# Mutating a minibinder against a LytTr DNA-binding domain-containing protein

The target was a LytTr DNA-binding domain-containing protein from Asaccharospora irregularis.

Target sequence: MAVIIDYGQIRVVYKNDFYGVRNMLIKKILEPDITENYAEIHYKELNQEVLDAIHYFEKKKLLLGKNNGETKLFSLSDILFCEIVDRKCFSYLKDGVWQIDFSLQSFLEEYATNGFVRISKSMIVNIYKIDYMKTDVSMRMKLILENGECIILNRAYRRGFYALLEKIGGEDR

Starting minibinder: ELSASEVVDRLVEMLDQGVVVRMRWEDGKLTFEFLDEDGQIIETGSRDYFRNDRDRRERSRDRRDRFRRFRRRRRR

Computed backbone of the complex, before any changes:
Amino acid sequence: MAVIIDYGQIRVVYKNDFYGVRNMLIKKILEPDITENYAEIHYKELNQEVLDAIHYFEKKKLLLGKNNGETKLFSLSDILFCEIVDRKCFSYLKDGVWQIDFSLQSFLEEYATNGFVRISKSMIVNIYKIDYMKTDVSMRMKLILENGECIILNRAYRRGFYALLEKIGGEDR
Amino acid sequence: ELSASEVVDRLVEMLDQGVVVRMRWEDGKLTFEFLDEDGQIIETGSRDYFRNDRDRRERSRDRRDRFRRFRRRRRR
């Protein structure tokens, strides 16, 4: 392993791990005159390693989505709702629909504490993205999202939905 | 101000009556605003009643605009 100094910087050379995956190159730069520490993340592809590094510094949960060969890095908080269609999980954002690599179960195991709750057999909603609620004349519970889309809270899932609202919406702390 | 369970109980009661409910989030706190046919607030349920008045005014304007779109879509 070699340590290389470039323009007054120290670089750590790539090494392979047990799985043939390379670690990110880390440049450590001493800058005595800065007022706050900072990090730059340079990447060729938005893979999981890069996403984890970004999340560590930004304190955000980031996801990688796919649509017709395009990829997009987006915040968990940008998701309005998720839907399973043909065994694929689609995340619905304000400006687009992006396939993510989750089942509804695995999504909830990871992110239920981030305000996601099941509303039907095939759908999960982000409760932070609901603008309005209304029960229509056919007894359907409508959720109107911030982008104007309307989705249905299935009767079988109402108890879980209200329980989440009670837990986070009315805490006395 | 109401307890957490009282706020949710009121929400369920109002939804059972067909009342339109607007949800508002600020700093992780949830407020329910219960609206009449014209989109005016008739009741509010929240543990964050003492929040910034500027934010409350902005939320009221936004609610009216979104409520009108919701009503138009429902009638179509």

All structures and binding outcomes here were predicted by computation, and none was measured.

## Candidate 1: W25F

The modeled complex suggested that W25F left binding about the same as in the starting design, which remained the current lead. Trp25, on the binder's first strand, lay against the target's Ile127, Tyr128 and Ile168, and phenylalanine kept all these partners. A smaller aromatic ring apparently covered this hydrophobic patch adequately.

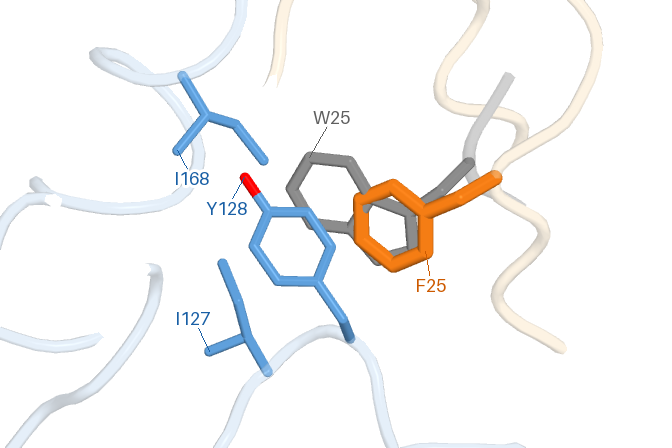
W25F beside target Ile127, Tyr128 and Ile168, with the old side chain gray, the new one orange and the target's residues blue. In every panel, a dashed line is a polar contact in that particular model; a bond that most other predictions lack is treated as absent in the text.

## Candidate 2: R22L

Once R22L was made, the predicted interaction was badly undermined. Arg22, also on the first strand, had both rested on the target's Tyr132 and hydrogen-bonded to it. Leucine preserved only the nonpolar contact, and the binder shifted. The tyrosine seemed to prefer a long partner with a polar tip.

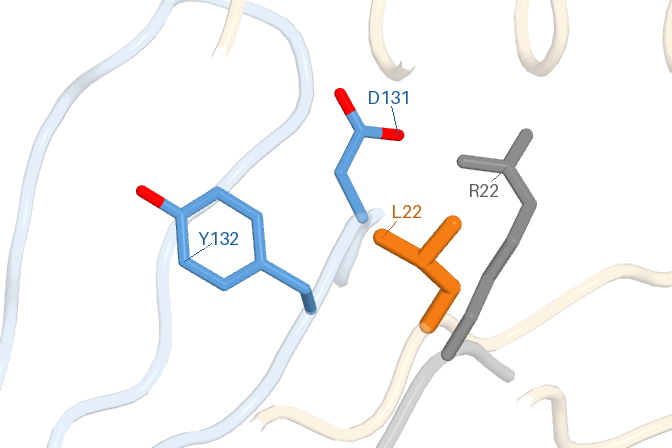
R22L with target Asp131 and Tyr132.

## Candidate 3: L15R

L15R yielded a binder predicted to grip far less firmly than the current lead. Leu15, in the binder's helix, nestled among the target's Met133, Lys134, Met141 and Tyr162, while its backbone hydrogen-bonded to Thr135. Arginine gave all this up and touched only target Met139, and the binder's Leu11 and Val12 came off Tyr162. The largely greasy site probably could not accommodate a charge.

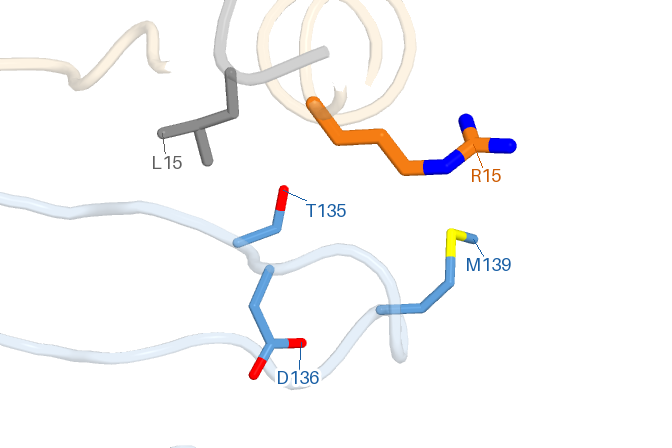
L15R with target Thr135, Asp136 and Met139, the old binder superposed on the new pose.

## Candidate 4: R64P

In simulations of the complex, the R64P variant was predicted to bind about as favorably as the current lead and was not kept. Neither residue made lasting contact with the target from this binder loop, which may explain why even proline's backbone constraint was tolerated.

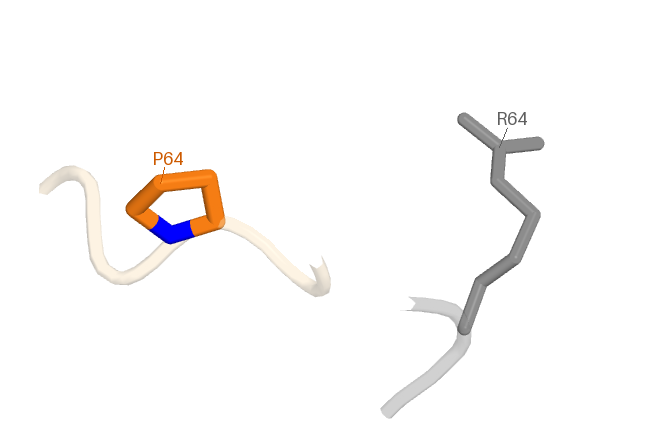
R64P, with the old binder superposed on the new pose and no target residue near enough to draw.

## Candidate 5: V19E

According to the prediction, the V19E variant bound far worse than the current lead. Valine and glutamate alike only grazed the target's Met133 and Lys134 from the loop before the first strand, so direct contacts did not explain the loss. The binder's Leu15 left Lys134 and its Phe32 left target Leu165; perhaps the charge disturbed how the helix sat against the sheet.

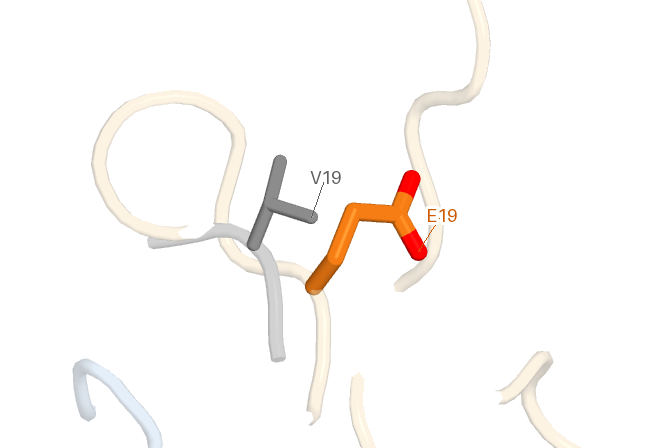
V19E, with no target residue near enough to draw.

## Candidate 6: L11W

Our model suggested that L11W hindered recognition of the target. Leu11, in the binder's helix, leaned on the target's Tyr162. Tryptophan reached target Met133 and Leu165 instead, and binder Phe32 lost its hold on Leu165. The indole may have intruded on space its neighbors needed.

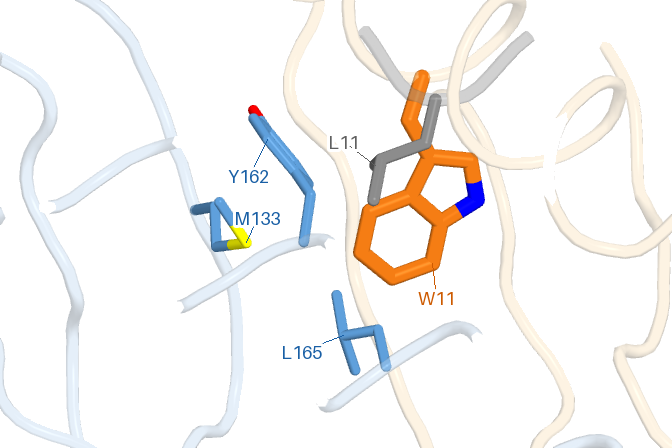
L11W among target Met133, Tyr162 and Leu165.

## Candidate 7: L35F

The modeled complex suggested that L35F loosened binding. Leu35, on the binder's second strand, sat against the target's Tyr132, whereas phenylalanine only brushed it. Aromatic rings can stack well, but this one evidently found no such arrangement.

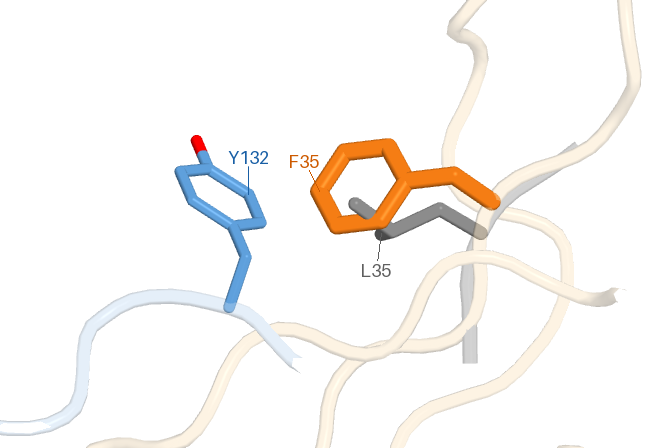
L35F beside target Tyr132.

## Candidate 8: V21I

With V21I in place, the predicted interaction was weakened. Val21, on the binder's first strand, formed a backbone hydrogen bond with the target's Met133, as paired strands do. Isoleucine kept that bond, but binder Leu11 separated from target Tyr162, and Phe32 from Leu165. One extra carbon may have been enough to nudge the helix out of place.

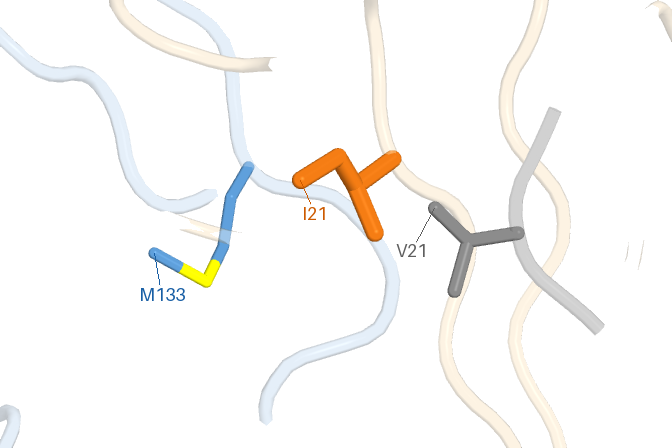
V21I with target Met133, the old binder superposed on the new pose.

## Candidate 9: V12W

V12W gave a binder expected to hold the target less firmly than the current lead. Val12 was another helix residue resting on the target's Tyr162. Tryptophan retained that contact and extended to target Arg158, so the added surface brought no benefit. Its bulk may have kept the helix from seating closely.

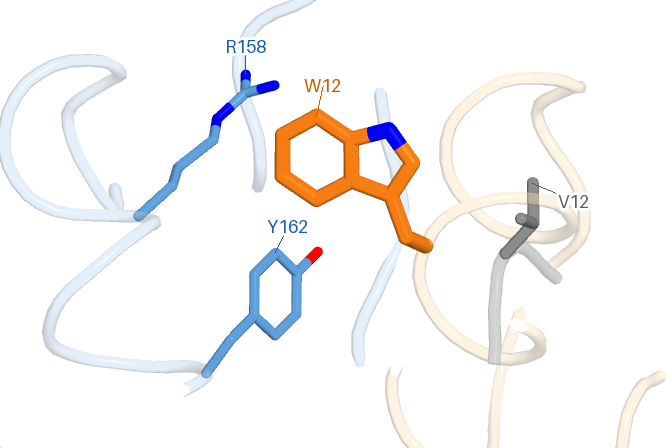
V12W with target Arg158 and Tyr162.

## Candidate 10: R66S

In simulations, the R66S variant was computed to bind about as well as the current lead, which stayed unchanged. This binder loop position had no persistent target contact before or after. Binder Phe32 again lost target Leu165, suggesting that this loss alone could not account for the earlier setbacks.

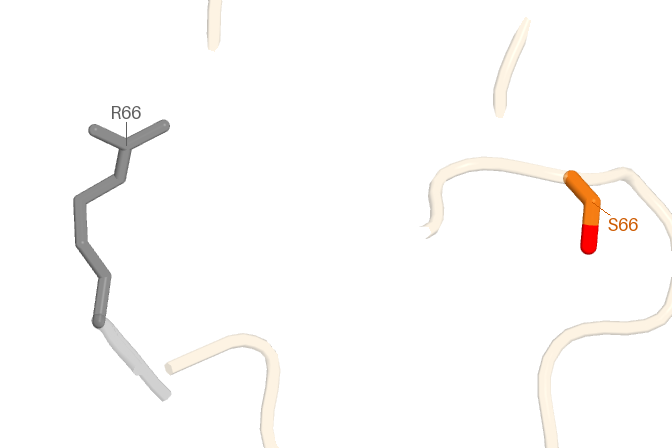
R66S, with the old binder superposed on the new pose and no target residue near enough to draw.

## Candidate 11: L11F

The prediction had the L11F variant binding far worse than the current lead. Like tryptophan, phenylalanine abandoned the target's Tyr162 for Met133 and Leu165. The smaller ring fared worse than the larger one, so shape probably mattered more than volume alone.

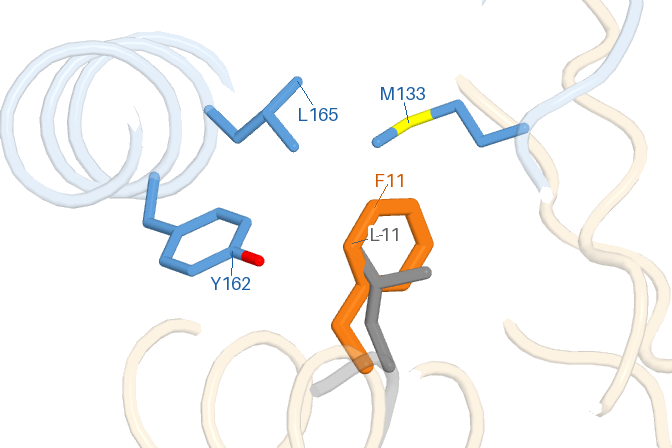
L11F among target Met133, Tyr162 and Leu165.

## Candidate 12: L35I

Our model suggested that L35I had little effect on recognition, and it was not carried forward. Isoleucine made only glancing contact with the target's Tyr132, much as phenylalanine had. Close packing there therefore seemed dispensable, and the penalty for L35F more likely came from accommodating the ring.

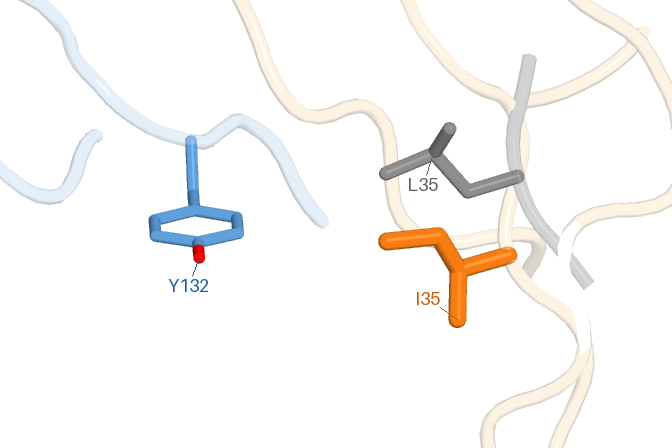
L35I beside target Tyr132.

## Candidate 13: V21L

The modeled complex indicated that V21L greatly loosened binding. Leucine kept the backbone hydrogen bond to the target's Met133 and added side-chain contact with it. However, binder Leu11 lost target Tyr162, Leu15 lost Lys134, and Phe32 lost Leu165. Both larger residues tried here thus seemed to unseat the helix, and leucine also lacked the beta branching that favors a strand.

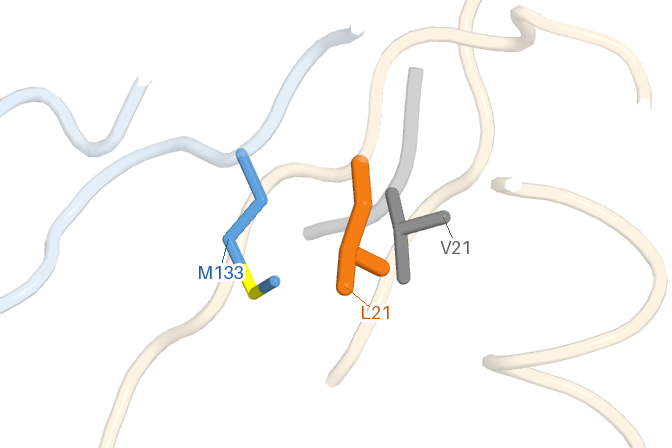
V21L with target Met133.

## Candidate 14: M23K

Once M23K was made, the modeled interaction was severely weakened. Met23, on the binder's first strand, lay against the target's Ile130 and Met133 and paired its backbone with Asp131. Lysine kept the pairing and the Ile130 contact, hydrogen-bonded to the Ile130 backbone and reached Tyr128, but left Met133. The new bond probably could not repay the cost of placing a charge in nonpolar surroundings.

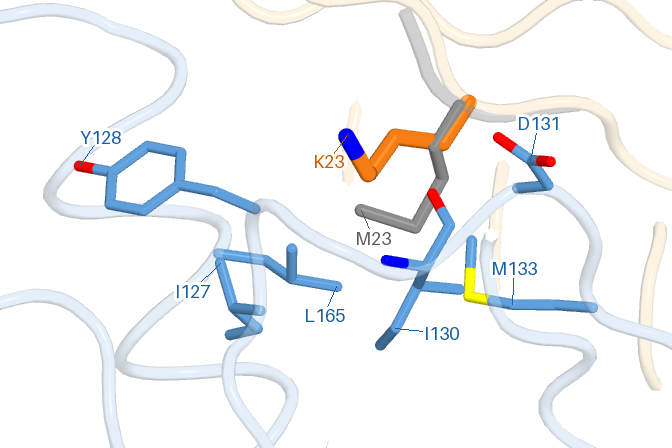
M23K with target Ile127, Tyr128, Ile130, Asp131, Met133 and Leu165.

## Candidate 15: R22V

R22V yielded a binder predicted to grip much less firmly than the current lead. Like leucine, valine touched the target's Tyr132 without arginine's hydrogen bond, and here binder Leu11 also slipped off target Tyr162. Valine suits strands, so the shared setback pointed toward the loss of arginine's reach, polarity or charge.

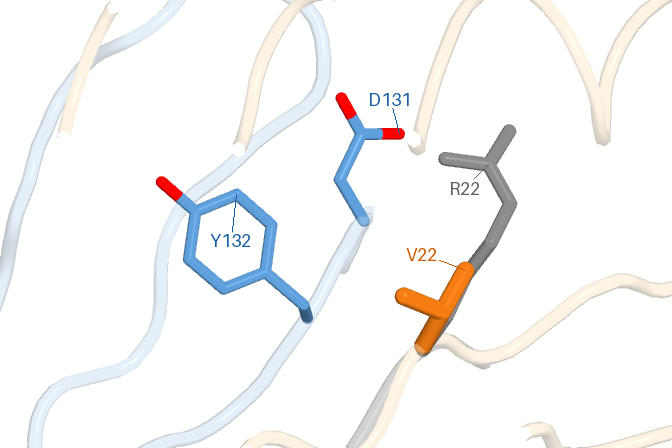
R22V with target Asp131 and Tyr132.

## Candidate 16: R63K

In simulations, the R63K variant was predicted to bind more favorably than the starting design, and it became the current lead. The mutation conserved a positive charge in a binder loop, and neither side chain engaged the target steadily. The pose shifted, but the contacts offered no explanation for the gain.

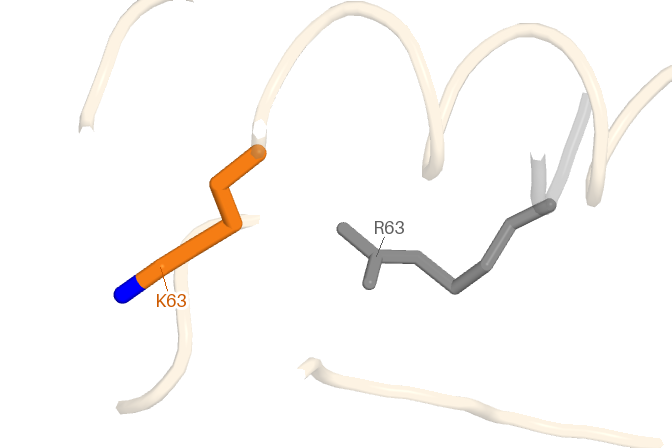
R63K, with the old binder superposed on the new pose and no target residue near enough to draw.

## Candidate 17: R54E

According to the prediction, adding R54E made the binder bind better than the R63K lead, and the double mutant took over. Neither arginine nor glutamate made stable target contact from this loop position, but the binder settled differently and its Ser5 gained a hydrogen bond to the target's Glu166. Reversing a charge in this arginine-rich stretch may have helped indirectly.

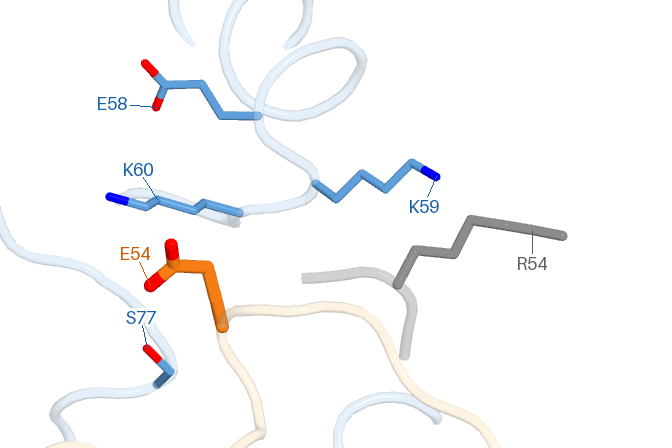
R54E with target Glu58, Lys59, Lys60 and Ser77, the old binder superposed on the new pose.

## Candidate 18: L11M

Our model suggested that L11M, made on the double mutant, strongly hindered recognition. Methionine kept leucine's contact with the target's Tyr162 while spreading onto Met133 and Leu165. Binder Leu15 lost Tyr162, Ser5 lost its hydrogen bond to target Glu166, and binder Asp9 came near that glutamate, pairing like charges. All three replacements for Leu11 reached toward Met133 and Leu165 and fared worse, suggesting that leucine's compact shape let the helix seat properly.

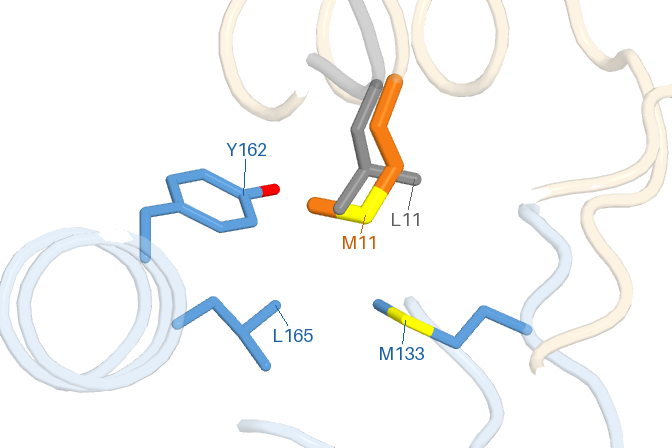
L11M among target Met133, Tyr162 and Leu165.

## The design carrying R54E and R63K

The best design overall carried only R54E and R63K. It was predicted to bind far better than the start, with a confidently modeled interface.

Final sequence: ELSASEVVDRLVEMLDQGVVVRMRWEDGKLTFEFLDEDGQIIETGSRDYFRNDEDRRERSRDKRDRFRRFRRRRRR

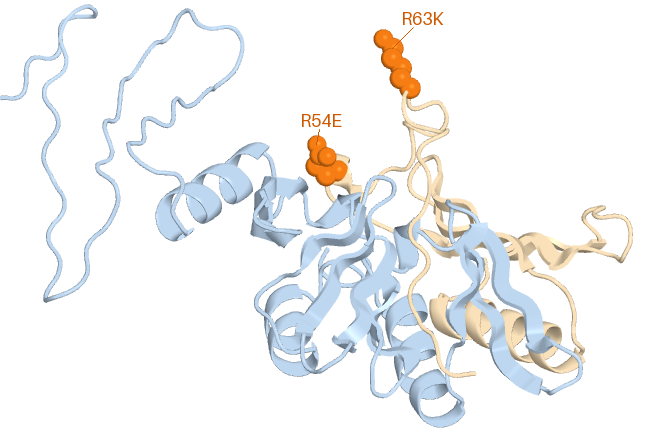
The final complex, with the target pale blue, the binder pale orange and the side chains changed by R54E and R63K as orange spheres.

## What the predictions favored for this target

The predictions favored a binder helix with compact nonpolar side chains: Val8, Leu11, Val12 and Leu15 gathered around the target's Tyr162, with Leu15 also reaching Met133 and Met141. Aromatic rings at positions 11 and 12, methionine at 11 and arginine at 15 all lowered predicted binding. In the final model, binder Ser5 added a hydrogen bond to target Glu166.

Alongside the helix, they favored a strand pairing with the target's backbone, binder Val21 with Met133 and Met23 with Asp131. Position 21 did best with small valine, and position 23 with nonpolar methionine over lysine. Arg22 was strongly preferred to leucine or valine against target Tyr132, although its hydrogen bond was absent from the final model and so may not have been the whole reason. Binder position 25 accepted tryptophan or phenylalanine against the target's Ile127, Tyr128 and Ile168. Position 35 accepted leucine or isoleucine but suffered with phenylalanine, and glutamate at 19 was costly despite making little contact.

Both predicted gains came from loop residues without steady target contacts, so they offered no firm chemical rule. Overall, the models favored preserving the close fit of helix and strand, and avoiding added bulk or charge within it.